# Substitutions in a nanobody designed against the FtsQ POTRA domain

The target was the POTRA domain of cell division protein FtsQ from *Caulobacter vibrioides*.

Target sequence: FRLKTVHIRGASATAQADILKASGLYLDQPTLGMDLADVRDRVQGVGWVKDAKVVRMLPDTVLIAVEER

Starting nanobody, numbered sequentially along the chain: QVQLQESGGGLVQPGGSLRLSCIASGRTDSILAVGWFRQVPGKERTFVSGIGWRGDSTYYVNSVKGRFTISRDRAKNTVYLQMNSLKPEDTAVYYCAAAEDGGLFSYWGQGTQVTVSS

Structure prediction before any mutation:
Amino acid sequence: FRLKTVHIRGASATAQADILKASGLYLDQPTLGMDLADVRDRVQGVGWVKDAKVVRMLPDTVLIAVEER
Amino acid sequence: QVQLQESGGGLVQPGGSLRLSCIASGRTDSILAVGWFRQVPGKERTFVSGIGWRGDSTYYVNSVKGRFTISRDRAKNTVYLQMNSLKPEDTAVYYCAAAEDGGLFSYWGQGTQVTVSS
Repeated sequence: FRLKTVHIRGASATAQADILKASGLYLDQPTLGMDLADVRDRVQGVGWVKDAKVVRMLPDTVLIAVEER
Repeated sequence: QVQLQESGGGLVQPGGSLRLSCIASGRTDSILAVGWFRQVPGKERTFVSGIGWRGDSTYYVNSVKGRFTISRDRAKNTVYLQMNSLKPEDTAVYYCAAAEDGGLFSYWGQGTQVTVSS
């Protein structure tokens, strides 16, 4: 199982780029061994992000849901 | 297509410093961000630090904040990772990676070994 897609909810299209950059997620990253708490912590470090949830959707997708401040 | 080449790895004692370089070539105008990842044998690559290609945004994992600094030289299409106060747990192969517009980190260099040992 390898990462192909990230879906971002709760952010505008331009803001989604900041979340992707902060997430550190890479193409073909193994999805079963992914540390979702670490991803969430990086996304929450973006200044305008109040809260984040990160969900693994096997086999190849991660959902990132954010709440803006 | 983007090509990346790392350099600057080596053997250093705990508390020492190294500066890694990542030279980007090819279609560099499509790059949104460059990141450094590291990998120890038997484990997946983990994110270390990233920098926006067109802005000033920088990101660090907590374990390296205050010790590592990412920067870039736009004229040379080069990203640097200044690594100070190195610890044995920083030992890894370090990879430079690039993310294009709307995408995940998907272009990689060959890796450069960093070893911190007394």

All structures were computed, and the binding outcomes were derived from them rather than measured.

## Design 1: L32S+G52D+G102S

In the starting nanobody, the first reference, L32 (CDR1) and G52 (CDR2) grazed target K21, while G102 (CDR3) had no stable target contact. L32S+G52D+G102S was predicted to be advantageous and became the reference. D52 packed against K21 and formed a salt bridge with it. Binder S102 brushed target L20, binder L104 gained packing against L20, and framework R45 gained a backbone hydrogen bond to target Y26. Charge pairing plausibly helped, although no substitution was isolated.

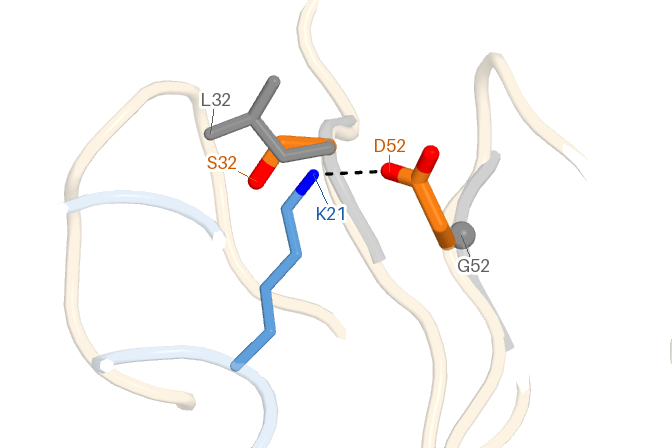
G52D and L32S near target K21, with old side chains in gray, new ones in orange and target residues in blue. Only one of the repeated predictions is pictured each time, with dashes for its possible hydrogen bonds; the description keeps to bonds found in a majority of the models.

## Design 2: L104V

L104V shortened a CDR3 leucine that rested against target L3, L20, L25, Y26 and L27. The substitution was predicted to be severely damaging, and no reliable binding pose emerged. Valine is also hydrophobic, but it branches nearer the backbone and probably could not fill this nonpolar patch as leucine did.

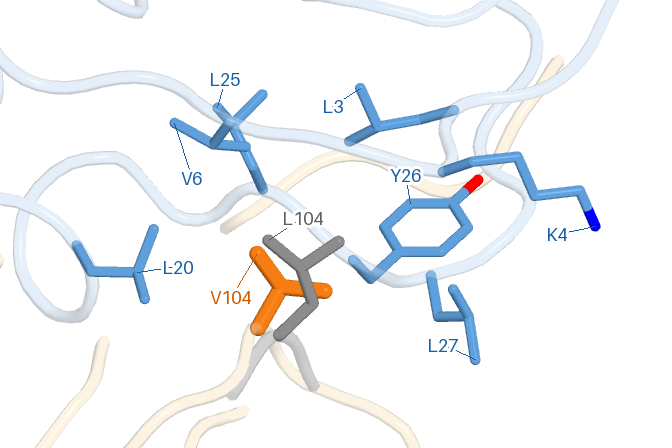
L104V among target L3, V6, L20, L25, Y26 and L27.

## Design 3: S32Y+A33Y+L104I

S32Y+A33Y+L104I enlarged two CDR1 residues touching target K21 and replaced the leucine on the hydrophobic patch with its isomer. The combination was predicted to be highly damaging. The nanobody could not be placed with confidence. Crowding around K21 or a poor fit of the β-branched isoleucine could have been responsible.

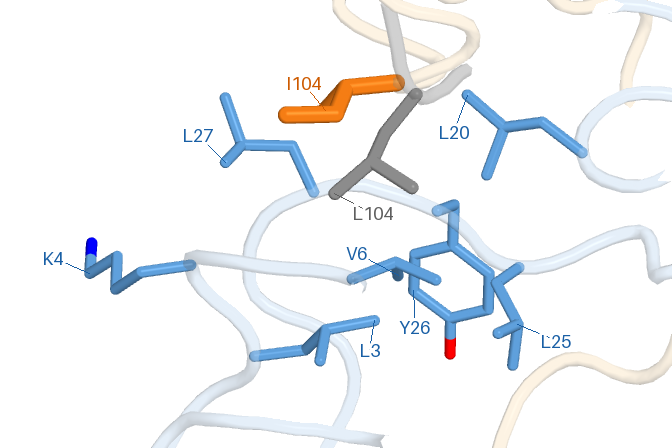
L104I overlaid on the reference pose, with target L20, L25, Y26 and L27.

## Design 4: Y59I+G103T+L104I

Binder Y59 (CDR2) lay against target K21 and A22, G103 (CDR3) skimmed target L20, and L104 occupied the hydrophobic patch. Y59I+G103T+L104I, which put β-branched residues at all three positions, was predicted to be strongly damaging. No dependable complex was obtained, so lost packing could not be distinguished from restriction of the CDR3 backbone.

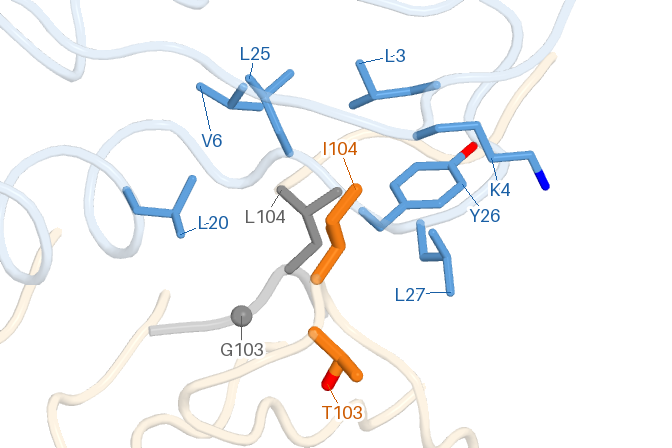
L104I and G103T on the reference pose, beside target L20, L25, Y26 and L27.

## Design 5: D52Y+Y59V+G103W

D52Y+Y59V+G103W removed the acid paired with target K21, shortened the side chain on target K21 and A22, and introduced tryptophan beside target L20. The predicted effect was severely damaging, with the binding mode left unresolved. Loss of the salt bridge, reduced packing and steric crowding were all plausible contributors.

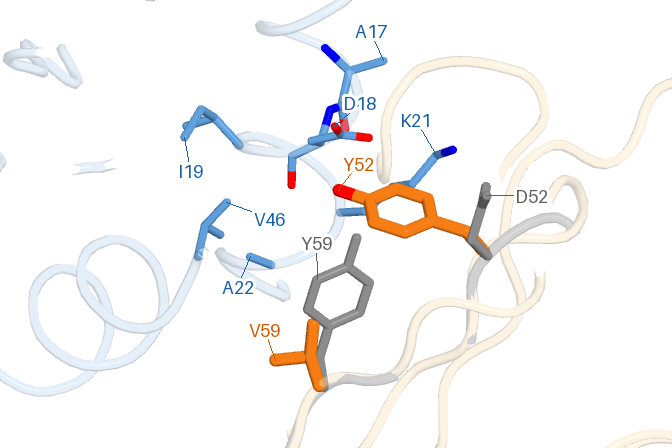
Y59V and D52Y on the reference pose, near target D18, K21 and A22.

## Design 6: S102G+L104F+F105M

S102G+L104F+F105M altered the CDR3 serine near target L20, the leucine on the hydrophobic patch, and F105, which packed against target G24 and Y26 and formed main-chain hydrogen bonds with target L25 and L27. This design was predicted to be highly damaging and yielded no trustworthy pose. Methionine can make the same backbone bonds, but the original side chains may have held the loop in position for them.

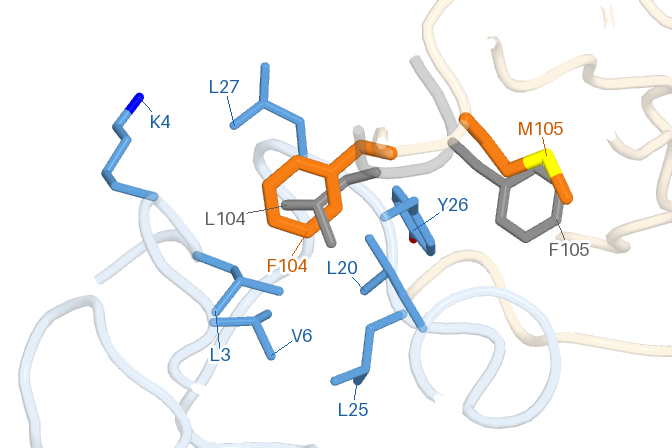
L104F and F105M with target L20, L25, Y26 and L27.

## Design 7: G55S+D101E+S106M

Binder G55 (CDR2) and D101 (CDR3) lacked persistent target contacts, whereas S106 (CDR3) rested on target L27. G55S+D101E+S106M was predicted to be advantageous and was carried forward as the reference. M106 retained the L27 contact, E101 just reached target A17, and S55 remained unengaged. Methionine likely offered a better nonpolar partner for leucine than serine had, but its contribution was not separated from the others.

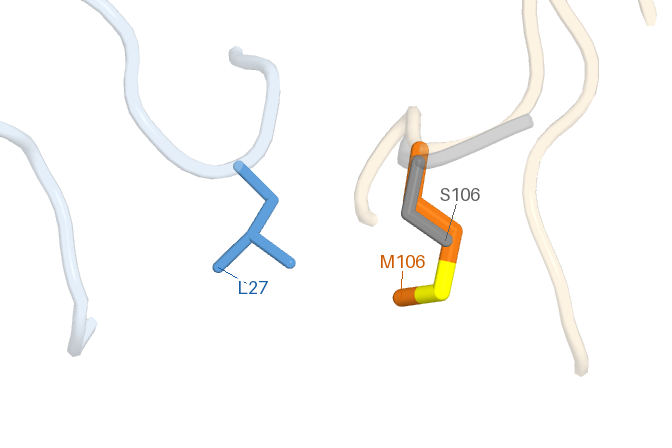
S106M beside target L27.

## Design 8: Y59V

Y59V replaced the CDR2 tyrosine, which in the current reference packed against target A22. On its own, it was predicted to be strongly damaging. No credible pose remained, suggesting that the reach or broad face of the aromatic ring was needed to meet this small residue on the target helix.

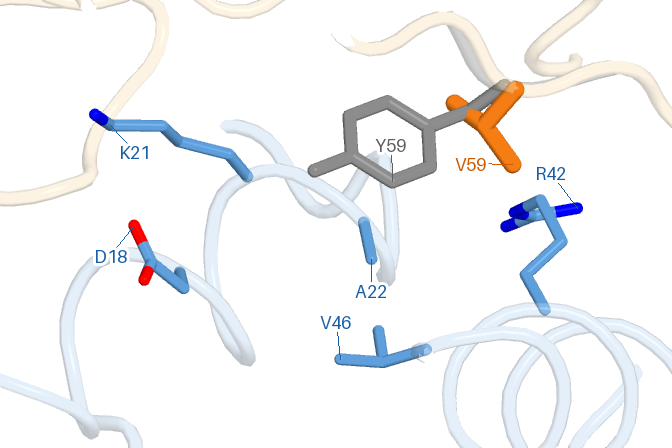
Y59V on the reference pose, with target K21, A22 and R42.

## Design 9: D52E

Binder D52 formed a salt bridge with target K21 while lying close to the like-charged target D18. D52E, which kept the charge and added a methylene group, was predicted to be severely damaging. The placement of the nanobody became uncertain. Negative charge alone was apparently insufficient: the longer side chain may have paired poorly with K21 or approached D18 too closely.

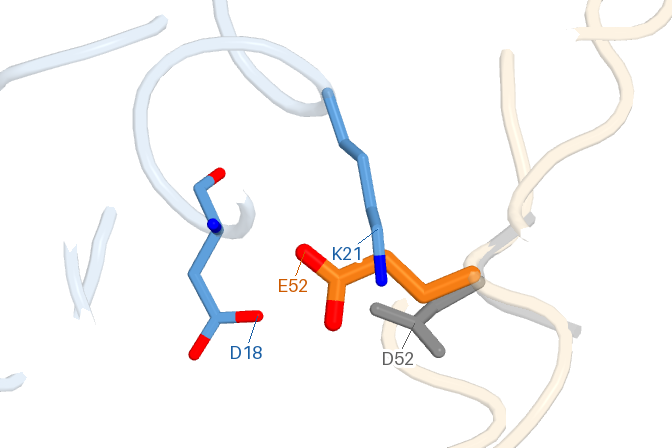
D52E on the reference pose, near target D18 and K21.

## Design 10: A33L+D52T+L104A

A33L+D52T+L104A enlarged one binder residue touching target K21, neutralized another, and truncated the leucine contacting target L20, L25, Y26 and L27. Together, the substitutions were predicted to be highly damaging. No well-defined complex resulted, possibly because the charge pair and much of the hydrophobic packing were removed at once.

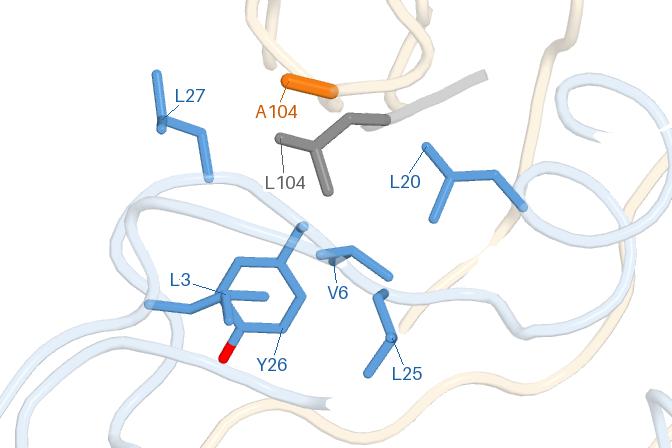
L104A on the reference pose, facing target L20, L25, Y26 and L27.

## Design 11: S32K

S32K placed a long, basic side chain at a CDR1 position in marginal contact with target K21. It was predicted to be strongly damaging. K32 still touched K21 only lightly, so the contacts did not explain the result. Repulsion between the two lysines was one possibility.

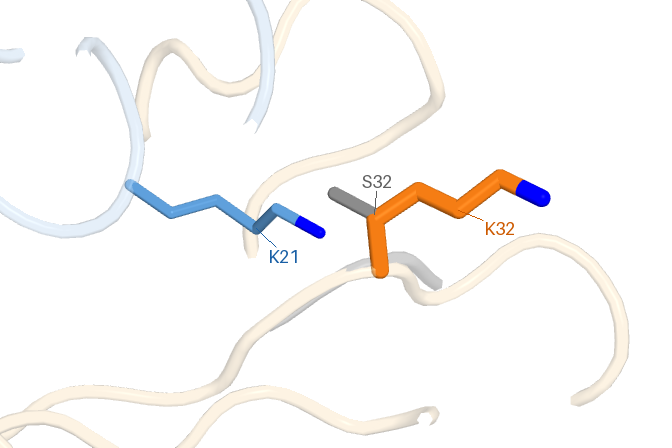
S32K beside target K21.

## Design 12: D52G+E101T+L104F

Binder D52 paired with target K21, E101 grazed target A17, and L104 sat on the hydrophobic patch. Changing them through D52G+E101T+L104F was predicted to be severely damaging. G52 lost stable contact with the target, while T101 still grazed A17. F104 reached target K4, T5 and V6 but no longer packed against L25, and binder F105 lost its main-chain hydrogen bond to L25. The larger ring may have displaced the loop, although the missing salt bridge could also have accounted for the loss.

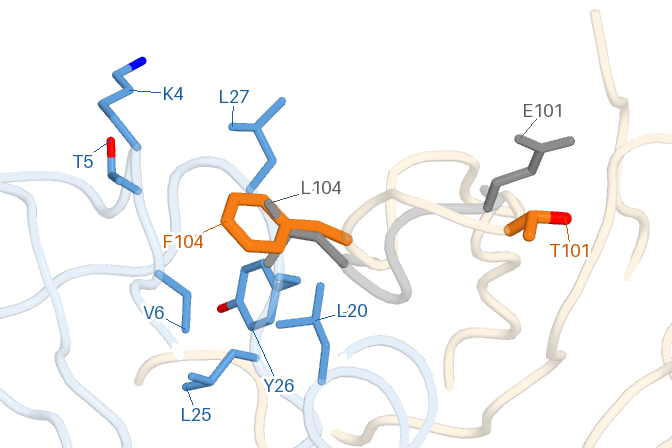
L104F and E101T, with target K4, T5, V6, L20, L25, Y26 and L27.

## Design 13: G103Y

G103Y added an aromatic ring where CDR3 lightly touched target A17, L20 and K21. The substitution was predicted to be highly damaging. Y103 packed against all three residues, and binder D52 no longer lay close to target D18, but the backbone hydrogen bond between binder R45 and target Y26 disappeared. Accommodating the ring probably shifted the nanobody at a cost that the added packing did not repay.

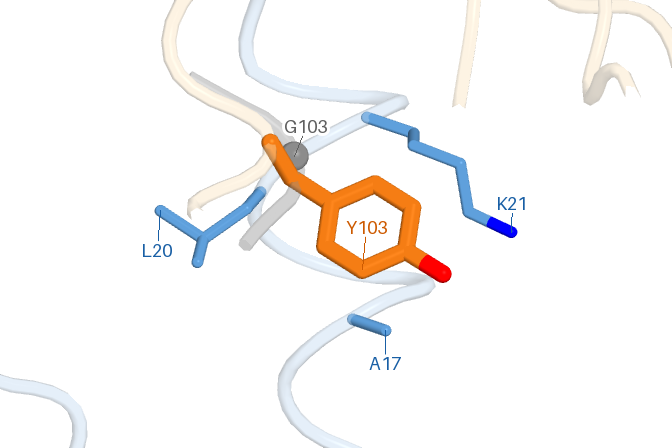
G103Y against target A17, L20 and K21.

## Design 14: S32G

S32G removed the small CDR1 side chain that brushed target K21. Its predicted effect was strongly damaging, and no pose could be assigned reliably. So light a contact did not readily explain the loss. Glycine may have loosened CDR1, and together with S32K the result suggested that serine suited both the loop and its charged neighbor.

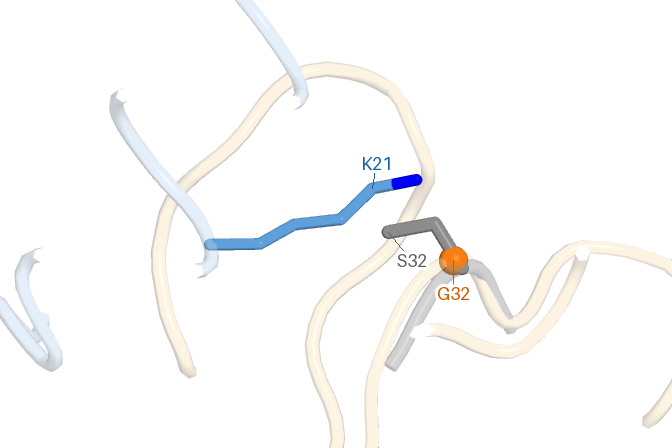
S32G on the reference pose, near target K21.

## Design 15: E100D

E100D shortened an acidic CDR3 residue with no consistent target contact. It was predicted to be advantageous, and this design became the reference. D100 also made no stable contact, so any explanation was indirect. In the new model, binder G103 formed a main-chain hydrogen bond with target K21 and binder S32 packed against K21, consistent with a subtle repositioning of the loops.

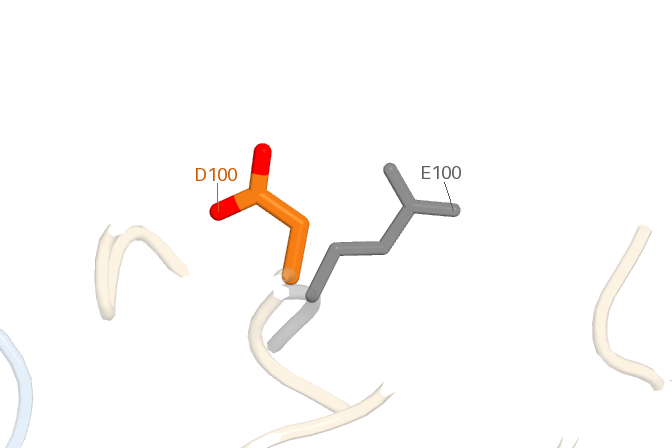
E100D, with no target residue near enough to be drawn.

## Design 16: V34I

V34I slightly enlarged a CDR1 residue that did not steadily engage the target. The substitution was predicted to be tolerated, with essentially no change, and was not carried forward. I34 likewise stayed out of the interface, where the extra carbon presumably mattered little.

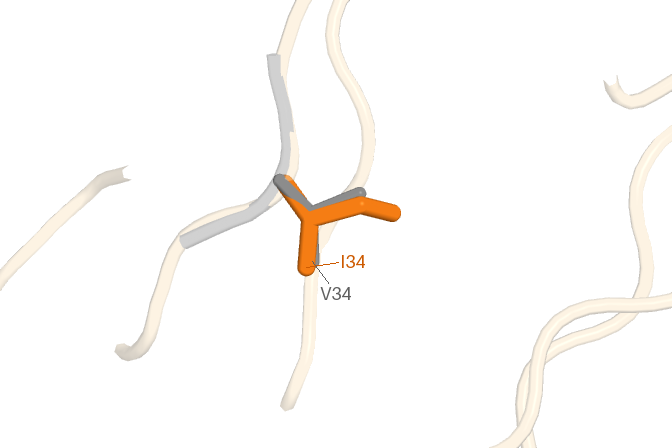
V34I, with no target residue close enough to show.

## Design 17: S32E+S102W+G103V

Binder S32 packed against target K21, S102 skimmed target Q16, A17 and L20, and G103 hydrogen-bonded to the K21 backbone. S32E+S102W+G103V was predicted to be severely damaging and gave no convincing complex. Although glutamate could in principle pair with K21, the two bulkier CDR3 residues may have kept the loop from approaching the helix. Loss of S32 could also have contributed.

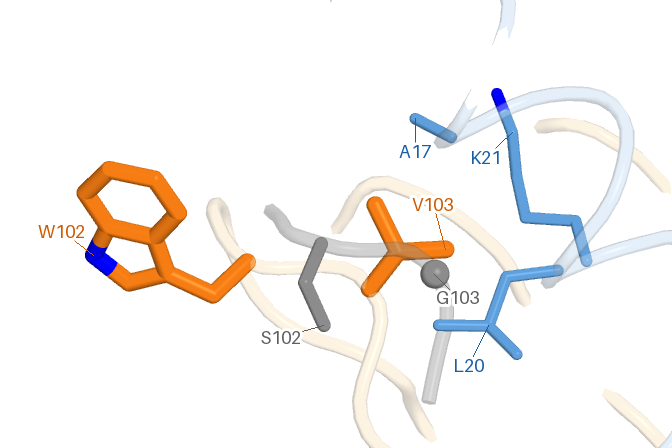
G103V and S102W on the reference pose, with target A17, L20 and K21.

## Design 18: G103S+L104W+F105R

G103S+L104W+F105R replaced the CDR3 segment that covered the hydrophobic patch and made main-chain hydrogen bonds with target K21, L25 and L27. The combination was predicted to be highly damaging, leaving the nanobody without a reliable orientation. An oversized ring and a charged side chain probably suited this closely fitted, nonpolar site poorly, although the individual effects were unresolved.

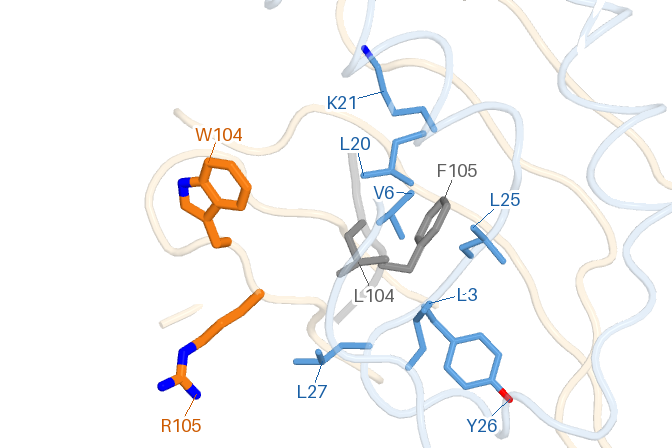
L104W and F105R on the reference pose, near target L20, K21, L25, Y26 and L27.

## Final design: L32S+G52D+G55S+E100D+D101E+G102S+S106M

Design 15, which also carried the substitutions of designs 1 and 7, was the best overall. Relative to the starting nanobody, the accumulated changes were predicted to be strongly advantageous, and the interface was modelled with confidence.

Final sequence: QVQLQESGGGLVQPGGSLRLSCIASGRTDSISAVGWFRQVPGKERTFVSGIDWRSDSTYYVNSVKGRFTISRDRAKNTVYLQMNSLKPEDTAVYYCAAADESGLFMYWGQGTQVTVSS

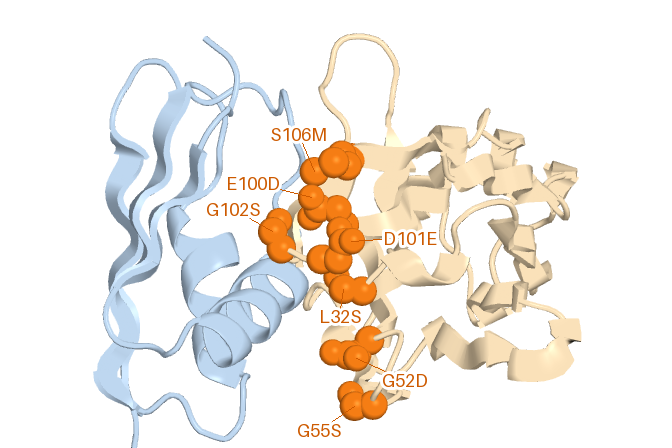
The final complex, with the target in pale blue, the binder in pale orange and side chains that differ from the start as orange spheres.

## What the predictions favored

The predictions favored a CDR3 fitted closely against the target. Binder L104 covered target L20, L25, Y26 and L27, while F105 combined aromatic packing with main-chain hydrogen bonds to L25 and L27. Glycine suited position 103, beside the helix, and methionine at 106 plausibly complemented L27. Framework F37, R45 and W108 surrounded target Y26, F47 met target G24 and R42, and E44 met target P30, but none of these was varied.

Around target K21, the favored binder had aspartate at 52, serine at 32 and alanine at 33, with tyrosine at 59 against target A22. Away from direct contact, aspartate was preferred to glutamate at 100. The preferences at 33, 105 and 106 were less certain, because these positions changed only in combination.

The predictions argued against adding bulk at 103, reshaping L104, shortening Y59, lengthening D52, or placing lysine or glycine at 32. Precise fit appeared to matter more than chemical similarity or additional contact.